# Mutating a nanobody against a bacterial CdiA-CT domain protein

The target is a CdiA-CT RNase A domain-containing protein from the bacterium Candidatus Aeolococcus gillhamiae, and the sequence used here may be a single domain of it. The binding site is a helical surface bordered by loops and a short stretch of strand. The binder is a nanobody of 122 residues.

Target sequence: MELDGGLRLRRPMAVEPLAVYERRGDGHTVSRHCGTTPQAEAQRLREHPWLPATGSFPDVATAQRCVETCVALNRAKVERWRRGGRPRLAIGVTMDEVIGNELRRDRWEVGRPPLPATSVRVVLKRHRGYRSGFAVLTAYPVNQNGRHPLSIHP

Starting nanobody: QVQLVESGGGSAQPGGSLRLSCAVSGSITSDSIVGWFRQAPGKQRELVARINNVDGSINYADSVKGRFTISRDNGWNTVYLQSNSLKPEDSAVYYCNVIRLNIRLGRAKSYWGQGTQVTVSS

Co-folded model of the target and the binder:
Amino acid sequence: MELDGGLRLRRPMAVEPLAVYERRGDGHTVSRHCGTTPQAEAQRLREHPWLPATGSFPDVATAQRCVETCVALNRAKVERWRRGGRPRLAIGVTMDEVIGNELRRDRWEVGRPPLPATSVRVVLKRHRGYRSGFAVLTAYPVNQNGRHPLSIHP
Amino acid sequence: QVQLVESGGGSAQPGGSLRLSCAVSGSITSDSIVGWFRQAPGKQRELVARINNVDGSINYADSVKGRFTISRDNGWNTVYLQSNSLKPEDSAVYYCNVIRLNIRLGRAKSYWGQGTQVTVSS
């Protein structure tokens, strides 16, 4: 057995099943971004006039895969962030397939449908209640650069 | 190219067991996330179990914790799902999923098998 003699054992980067964050009130990926209809996306834009876009994964399983992939690909950034003091981290990934859609306000205003999306934005927040030291606050598809820096989505 | 072939599905009685296998053409490496999803008729596909080979973490859906065990072989060619204490609500098509990561390029490729049916009598 290699002892932790000057090197710490890596804390897992585990992404819980997304519903766990929902049940504990620590995230809203499932309720806001999984399986929503274009009508529900439009309603979200109506209810939130400042919101420039909203996105939907087809199901929770797709969201789960995307979030796990995003965290794994951004491991070094997440590790650095966990050691710092910033309360939230935004990360992104581009998948090799369409994984959802995004309805942008400018398209909605002229009656155009959501665009297919291959990129995903994930927002992590510090949370000592999880073995990873973070919760997944939200995740959603984006039609743009999947590594786009995040504006925090409430 | 990666291809995945599931096997080990079939019929079971409540309380029974099945062992699902996913043969991977090519090797599964440490730059991967592997697991099992399932989909019952009229329902959304859901996570069952995942191994994140990047950090070694394992996750299970709450509905299967304590009953199902995911594993892989030392040769990195097969992913398993040992499914014990089966219930009628476990009936579904079970899909193997592998995500291969290119950490240097920041990209991922996702692969799915064709699925294997598990049917637990009511």
């Amino acid at each position: 057995m290699e002892l932790d003699g000057g090197l710490r054992l890596r804390r897992p980067m585990a992404v819980e099943p997304l519903a766990v964050y929902e049940r504990r009130g620590d995230g809203h990926t499932v309720s806001r971004h999984c399986g929503t209809t274009p009508q529900a996306e439009a309603q979200r834009l109506r209810e939130h006039p400042w919101l420039p876009a909203t996105g939907s994964f087809p199901d929770v399983a797709t969201a789960q895969r995307c979030v796990e992939t995003c965290v794994a690909l951004n491991r070094a950034k997440v590790e650095r962030w966990r050691r710092g003091g910033r309360p939230r981290l935004a990360i992104g990934v581009t998948m090799d397939e369409v994984i959802g859609n995004e309805l942008r306000r400018d398209r909605w205003e002229v009656g155009r449908p959501p665009l297919p999306a291959t990129s995903v934005r994930v927002v992590l927040k510090r949370h000592r209640g999880y073995r990873s030291g973070f919760a997944v606050l939200t995740a959603y598809p984006v039609n743009q650069n999947g590594r786009h820096p995040l504006s925090i989505h409430p | 190219q990666v291809q995945l072939v599931e096997s080990g599905g079939g019929s079971a009685q409540p309380g029974g067991s099945l062992r699902l296998s996913c043969a991977v053409s090519g090797s599964i490496t440490s730059d991967s996330i592997v697991g099992w999803f399932r989909q019952a008729p009229g329902k959304q596909r859901e996570l069952v179990a995942r191994i994140n080979n990047v950090d070694g973490s394992i996750n299970y859906a709450d509905s299967v914790k304590g009953r199902f065990t995911i594993s892989r072989d030392n040769g990195w060619n097969t992913v398993y799902l040992q499914s014990n204490s089966l219930k009628p609500e476990d009936s579904a098509v079970y899909y193997c999923n592998v995500i291969r990561l290119n950490i240097r390029l920041g990209r991922a490729k996702s692969y799915w098998g064709q699925g294997t049916q598990v049917t637990v009598s009511s």

Residues are numbered sequentially along each chain, not by an antibody numbering scheme. All structures and outcomes below come from computation, so they are informed estimates and have not been measured.

The center of the site runs from target A61 to R75. In the starting complex, nanobody framework residues F37, L47 and W112 rest on target A61, Q64 and R65. In CDR2, R50 forms a salt bridge with target E68, while D55 and N59 hydrogen bond to the backbone of a neighboring target loop. From CDR3, L101 covers target A72 and L73, and K109 and S110 reach target D96.

Each candidate is made from the working design, the best design so far, and is compared with it. Mutations always refer to the nanobody.

## 1. I33L/N97Q

The pair I33L/N97Q is predicted to be tolerated, with no real change in rank. In CDR1, I33 packs against target E68, whereas leucine, branched one carbon farther out, only grazes target A72. CDR3 position 97 brushes target R65 as either amide, and framework F37 loses its packing on that arginine. These conservative exchanges add no firm contact, and the starting sequence remains the working design.

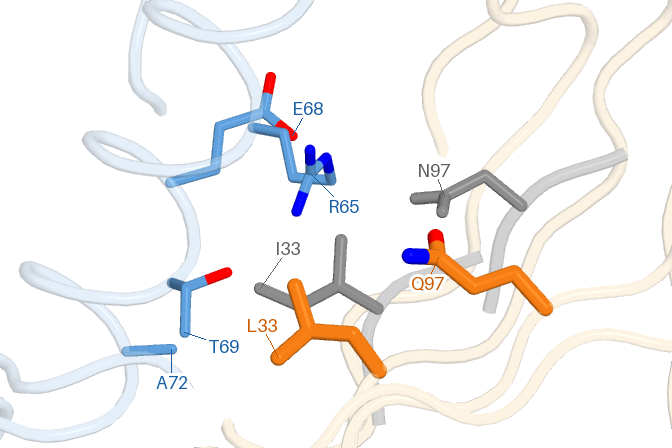
I33L/N97Q near target R65, E68, T69 and A72, with old side chains in gray, new ones in orange and target residues in blue. The close-ups each come from a single predicted structure, whose polar contacts are dashed; the description keeps to bonds found in a majority of the models.

## 2. L101F

L101F is expected neither to help nor to hurt. Leucine at this CDR3 position lies on target A72 and L73, and phenylalanine keeps that packing while extending to target T69. The patch appears to accept either hydrophobic side chain, but the wider coverage earns no advantage. L101 stays.

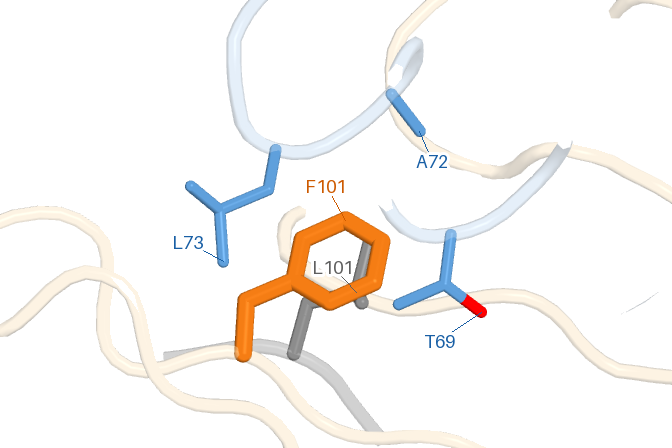
L101F beside target T69, A72 and L73.

## 3. N97R/S110A

Together, N97R and S110A are predicted to be severely damaging. The model can no longer place the nanobody reliably, so the new contacts are unknown. Beforehand, CDR3 residue N97 lightly touches target R65, and S110 makes a backbone hydrogen bond with target D96. An arginine at 97 could crowd and repel target R65, while alanine removes the serine hydroxyl. Either might be responsible, and both are dropped.

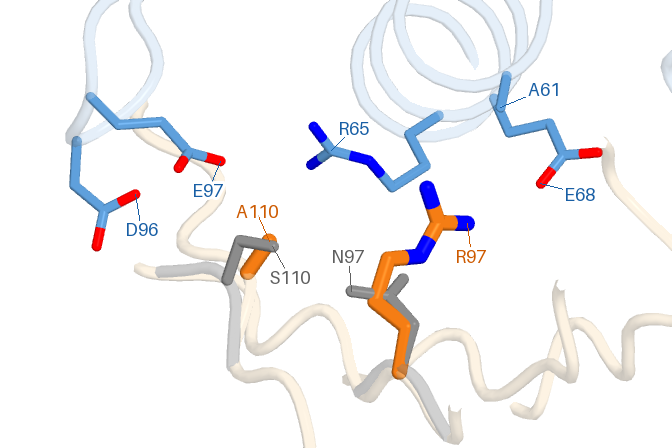
N97R/S110A, laid onto the earlier design's pose, with target A61, R65, E68, D96 and E97.

## 4. N102W/R107V

The candidate N102W/R107V ranks about level with the working design. Despite its size, tryptophan at CDR3 position 102 makes only the glancing contact with target L73 that asparagine does. R107 skims target L73, T94 and M95, and valine similarly skims L73, V93 and T94. Nanobody I103 gains packing on target L73, but the mutated side chains stay peripheral, which may explain the indifference. Neither is kept.

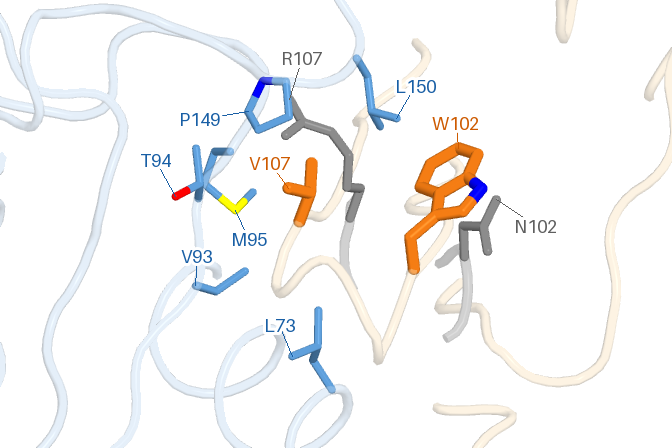
N102W/R107V near target L73, V93, T94 and M95.

## 5. S30R/G106N

S30R/G106N is predicted to strengthen binding. CDR1 position 30 has no lasting contact with the target as serine or arginine. The visible change is in CDR3, where G106 only brushes target L73 but N106 forms a backbone-to-backbone hydrogen bond with T94 in the target strand.

Because this bond uses main-chain atoms, asparagine may act by favoring a suitable loop shape over the many open to glycine. The mutations are not tested separately, however, so neither can take the credit alone. Both enter the working design.

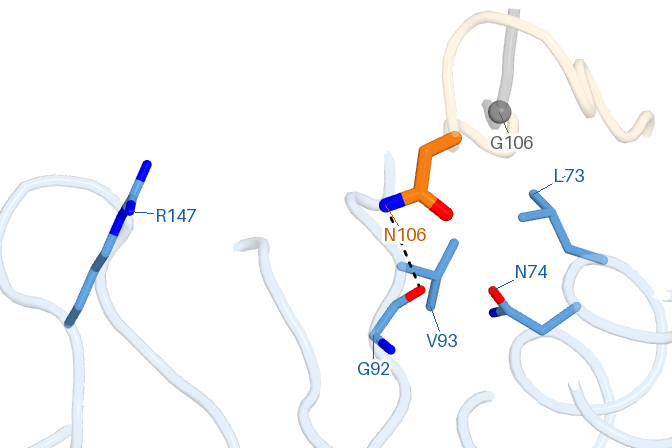
G106N near target L73, N74, G92 and V93.

## 6. D55L

With D55L, predicted binding is essentially unchanged. The CDR2 aspartate hydrogen bonds to the backbone of target M13 and, in the current working design, forms a salt bridge with target R75. Leucine gives up the salt bridge, bonds to M13 through its own backbone, and packs against target M13, E68, V71 and A72.

Nanobody R30 and D31 also engage target R10, but packing is lost between F37 and W112 and target R65, and between R50 and target E68. Gains and losses may simply cancel. The mutation is not adopted.

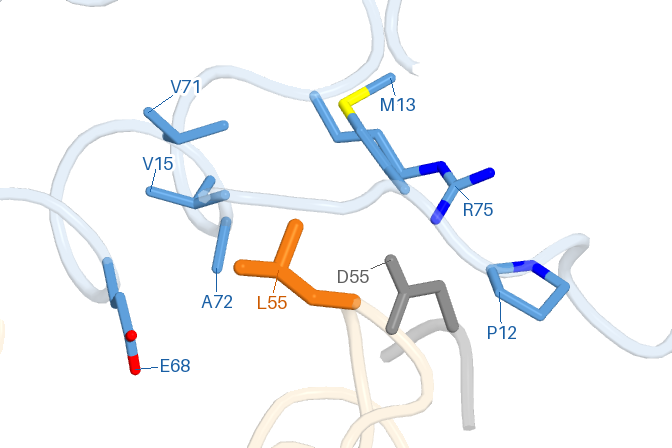
D55L among target M13, E68, V71, A72 and R75.

## 7. R50L/N53H

The CDR2 pair R50L/N53H is predicted to be advantageous. Leucine cannot make the salt bridge between R50 and target E68, but it still packs against the glutamate. Position 53 has no persistent target contact before or after. Around them, nanobody F37, L47 and V54 gain packing on target A61, Q64 and A72, respectively, while D55 loses its hydrogen bond to the target M13 backbone.

A salt bridge must repay the cost of stripping water from its charges, and a shorter, neutral side chain may let the surfaces settle together better. H53 could also contribute indirectly. Both mutations are carried forward.

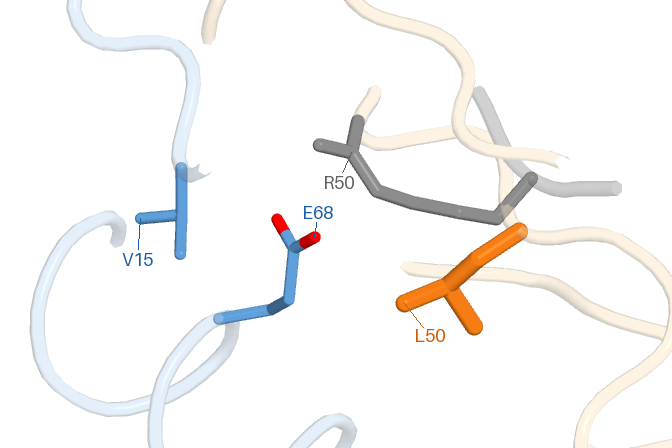
R50L beside target V15 and E68.

## 8. N59V/I99V

N59V/I99V leaves the ranking much as it is. In CDR2, N59 hydrogen bonds to target E68 and the V15 backbone and packs on target P17. Valine loses those bonds and rests on target E16 and P17. In CDR3, valine at 99 keeps the isoleucine's packing on target R65 and adds T69.

Elsewhere, nanobody I33 reaches target A72 and D55 regains its bond to target M13, but W112 loses a hydrogen bond to target E97. The new contacts seem to offset the lost ones, and the working design stands.

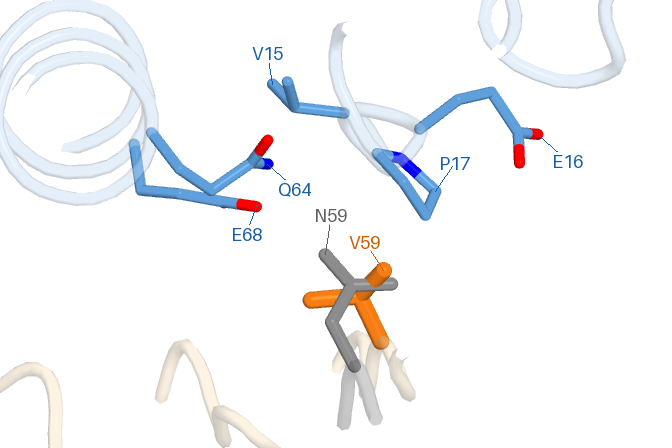
N59V near target V15, E16, P17 and E68.

## 9. L50Y/L101E

L50Y/L101E is predicted to destabilize the complex greatly, leaving no trustworthy binding orientation. The mutations remove the leucine on target E68 and the leucine on target A72 and L73. Tyrosine may be too bulky for the first location, and glutamate would bring a charge to the nonpolar second one. Their separate effects are unknown, and both leucines are retained.

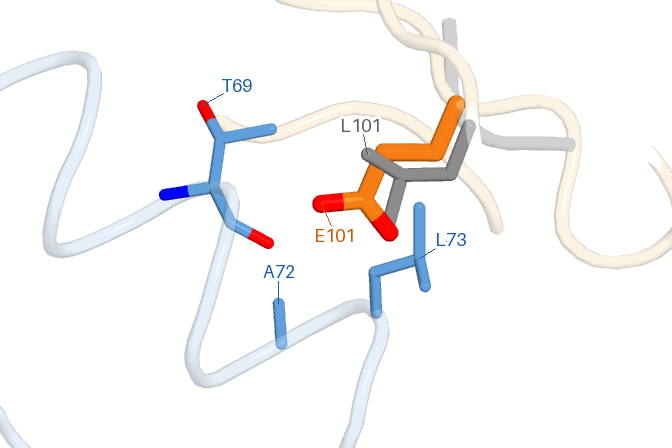
L101E with target T69, A72 and L73.

## 10. S32T/L50R

S32T/L50R ranks lower than the working design. CDR1 position 32 makes no consistent target contact as either residue. Arginine at 50 restores the salt bridge with target E68, yet nanobody I33 loses its packing on target E68 and T69, and L47 loses target Q64.

Since H53 is still present, this result and candidate 7 together suggest that leucine suits position 50 better than arginine, although S32T could share the blame. The candidate is discarded.

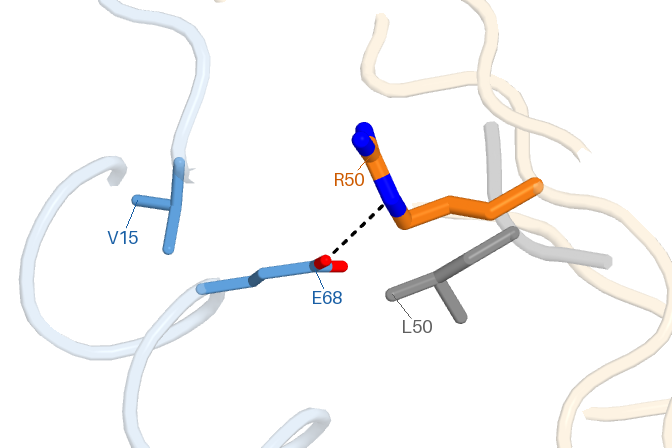
L50R beside target V15 and E68.

## 11. I103W/A108L

The CDR3 pair I103W/A108L is expected to hurt considerably. Position 103 has only slight contact with target L73 as isoleucine or tryptophan. A108 packs on target M95 and forms backbone-to-backbone hydrogen bonds with target T94 and D96. Leucine packs on M95 and D96 but loses that backbone pairing.

Nanobody N52 and D55 pick up contacts, while S57 and N106 lose packing and D62 loses its salt bridge to target R23. The larger residue at 108 may push CDR3 off the target strand, though W103 cannot be excluded as a cause. Neither mutation is kept.

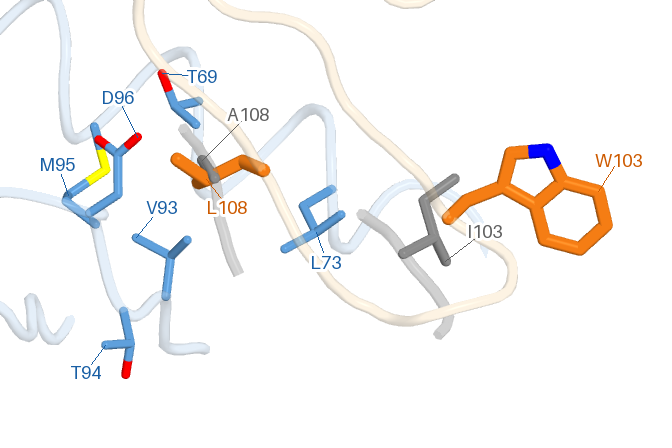
I103W/A108L near target L73, T94, M95 and D96.

## 12. I103L/A108L

I103L/A108L is also predicted to weaken binding sharply. Leucine at 103 turns a light touch on target L73 into proper packing. L108 again lacks the backbone pairing with target T94 and D96, and now packs only on D96. Nanobody N52 and D55 gain contacts, but Q44, L47 and L50 lose their packing on target D59, Q64 and E68.

The same loss with different residues at 103 points toward the shared mutation, A108L. The working design keeps I103 and A108.

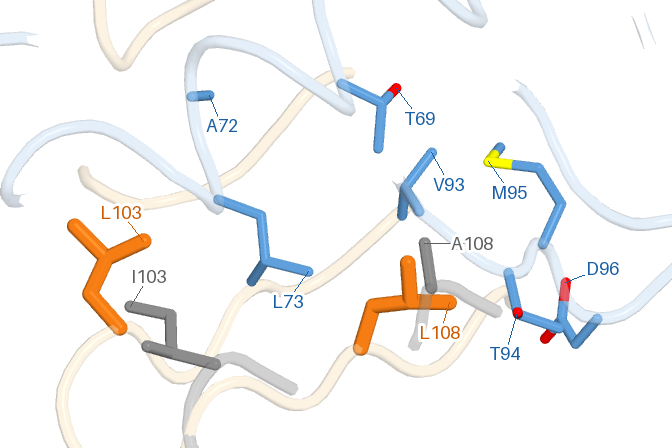
I103L/A108L with target A72, L73, T94, M95 and D96.

## 13. L50S/L101T

The candidate L50S/L101T ranks far lower. Serine at 50 only grazes target R65 and E68, and threonine at 101 holds target L73 but no longer covers A72. Nanobody I33 and N59 lose their contacts with target E68, and Q44 loses target D59, although R45, I103 and N106 gain some packing.

Small polar side chains probably leave the target's helical surface poorly covered. As in candidate 9, both leucines change at once, so the loss cannot be divided between them. Both stay in the working design.

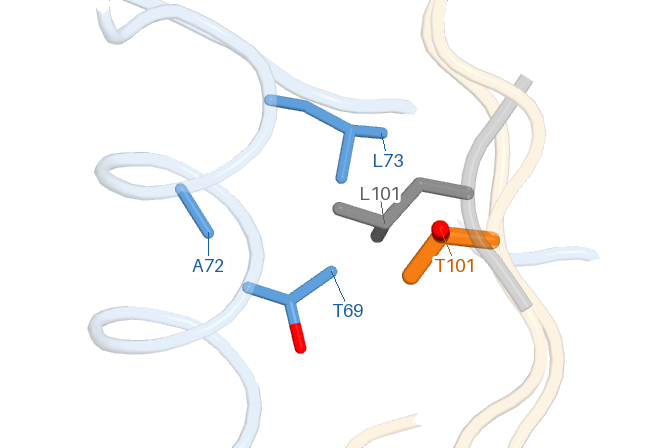
L101T beside target T69, A72 and L73.

## 14. N52W/R107Q

N52W/R107Q is predicted to be highly damaging. In CDR2, N52 lightly touches target E68 and A72, whereas tryptophan packs on E68. In CDR3, the packing of R107 on target T94 gives way to faint glutamine contacts with target L73, V93 and T94.

Nanobody I33, V54 and S57 lose packing on target E68, A72 and A14, respectively. Since valine at 107 is tolerated in candidate 4, a plausible reading is that the large indole displaces its neighbors, but that comparison involves an earlier design. The pair is set aside.

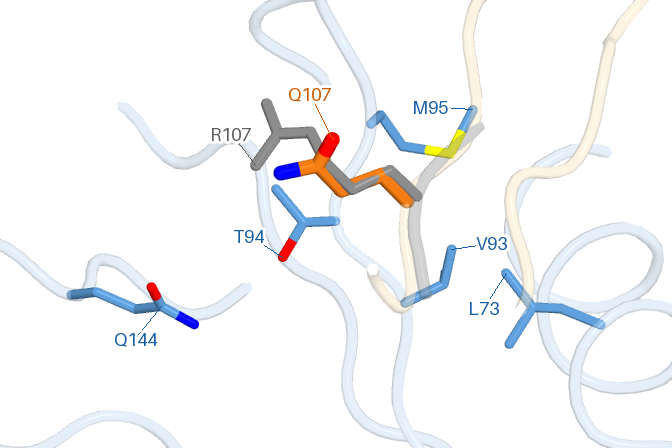
R107Q near target L73, V93, T94 and M95.

## 15. D55L

Made on the present working design, D55L is predicted to stabilize the complex. Here the aspartate has only marginal contact with target M13 and A14. Leucine packs against target M13, V71 and A72, a nonpolar cluster well matched to its side chain. Nanobody N52 also gains hydrogen bonds to the side chain and backbone of target E68.

The same mutation is neutral in candidate 6, and the backgrounds differ only by R50L/N53H. There, leucine displaces an aspartate with a salt bridge and a hydrogen bond, whereas here there seems to be little to lose. A mutation's value can depend on its surroundings. L55 joins the working design.

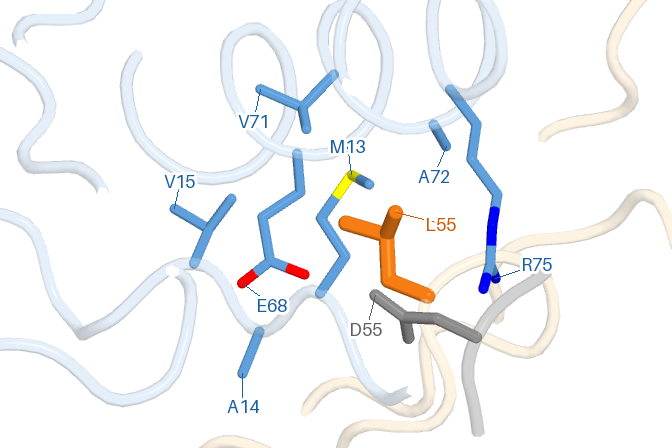
D55L among target M13, A14, V71 and A72.

## 16. N106S

N106S is predicted to be tolerated, without gain. The CDR3 asparagine packs on target L73 and pairs with the target T94 backbone, while serine merely brushes L73. Nanobody L101 also loses target A72, and A108 loses its T94 bond and M95 packing.

The contacts do not explain why the rank holds. The result cautions against attributing the gain in candidate 5 to the T94 bond alone. N106 is retained.

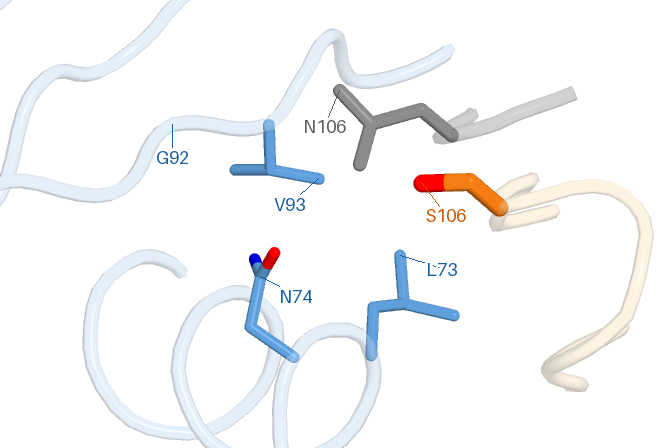
N106S near target L73, N74, G92 and V93.

## 17. I103L

On its own, I103L makes no appreciable difference to predicted binding. Leucine at this CDR3 position packs on target L73, which isoleucine hardly reaches, but the added contact brings no advantage and I103 stays. Although the background now includes L55, this neutral result supports A108L as the main source of the loss in candidate 12.

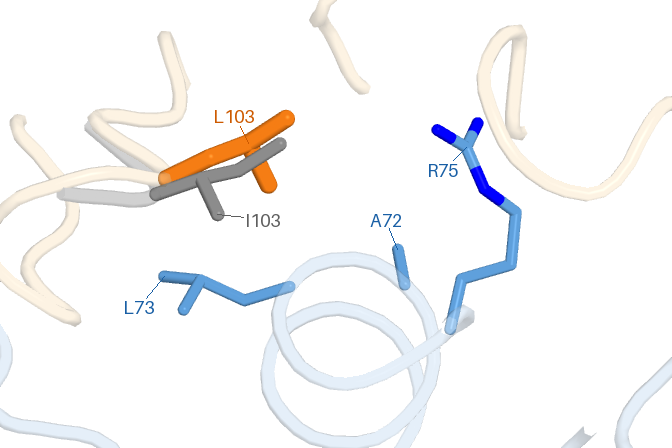
I103L beside target A72, L73 and R75.

## The resulting design

The best design carries S30R/R50L/N53H/D55L/G106N. It ranks far higher than the starting nanobody, and its interface is predicted with confidence.

Final sequence: QVQLVESGGGSAQPGGSLRLSCAVSGSITRDSIVGWFRQAPGKQRELVALINHVLGSINYADSVKGRFTISRDNGWNTVYLQSNSLKPEDSAVYYCNVIRLNIRLNRAKSYWGQGTQVTVSS

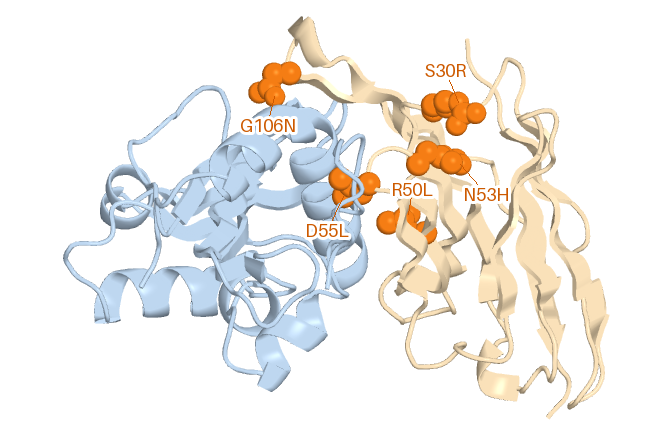
The whole final complex, with the target in pale blue, the nanobody in pale orange and side chains that differ from the start as orange spheres.

## What the predictions favor against this target

The predictions favor hydrophobic coverage of the target's helical surface. Nanobody L50 lies against target E68, L55 against M13, V71 and A72, and L101 against A72 and L73, where phenylalanine also serves. Framework residues F37, L47 and W112 cover target A61, Q64 and R65. Target E68 appears not to need a positive partner: in the best design it takes hydrogen bonds from the neutral amides of nanobody N52 and N59, though valine at 59 is tolerated alongside I99V.

Along target T94 to D96, the favored arrangement is close backbone pairing with CDR3, with a small residue such as alanine at nanobody position 108. Nanobody S110 hydrogen bonds to target R65, D96 and E97, and a salt bridge from nanobody D62 to target R23 completes the interface.

The clearest thing to avoid is a bulky residue such as leucine at nanobody position 108. Paired mutations also argue, less directly, against tryptophan at 52, arginine at 97, and polar or charged replacements for the leucines at 50 and 101. Extra bulk or packing at the peripheral positions 102 and 103 offers no predicted benefit.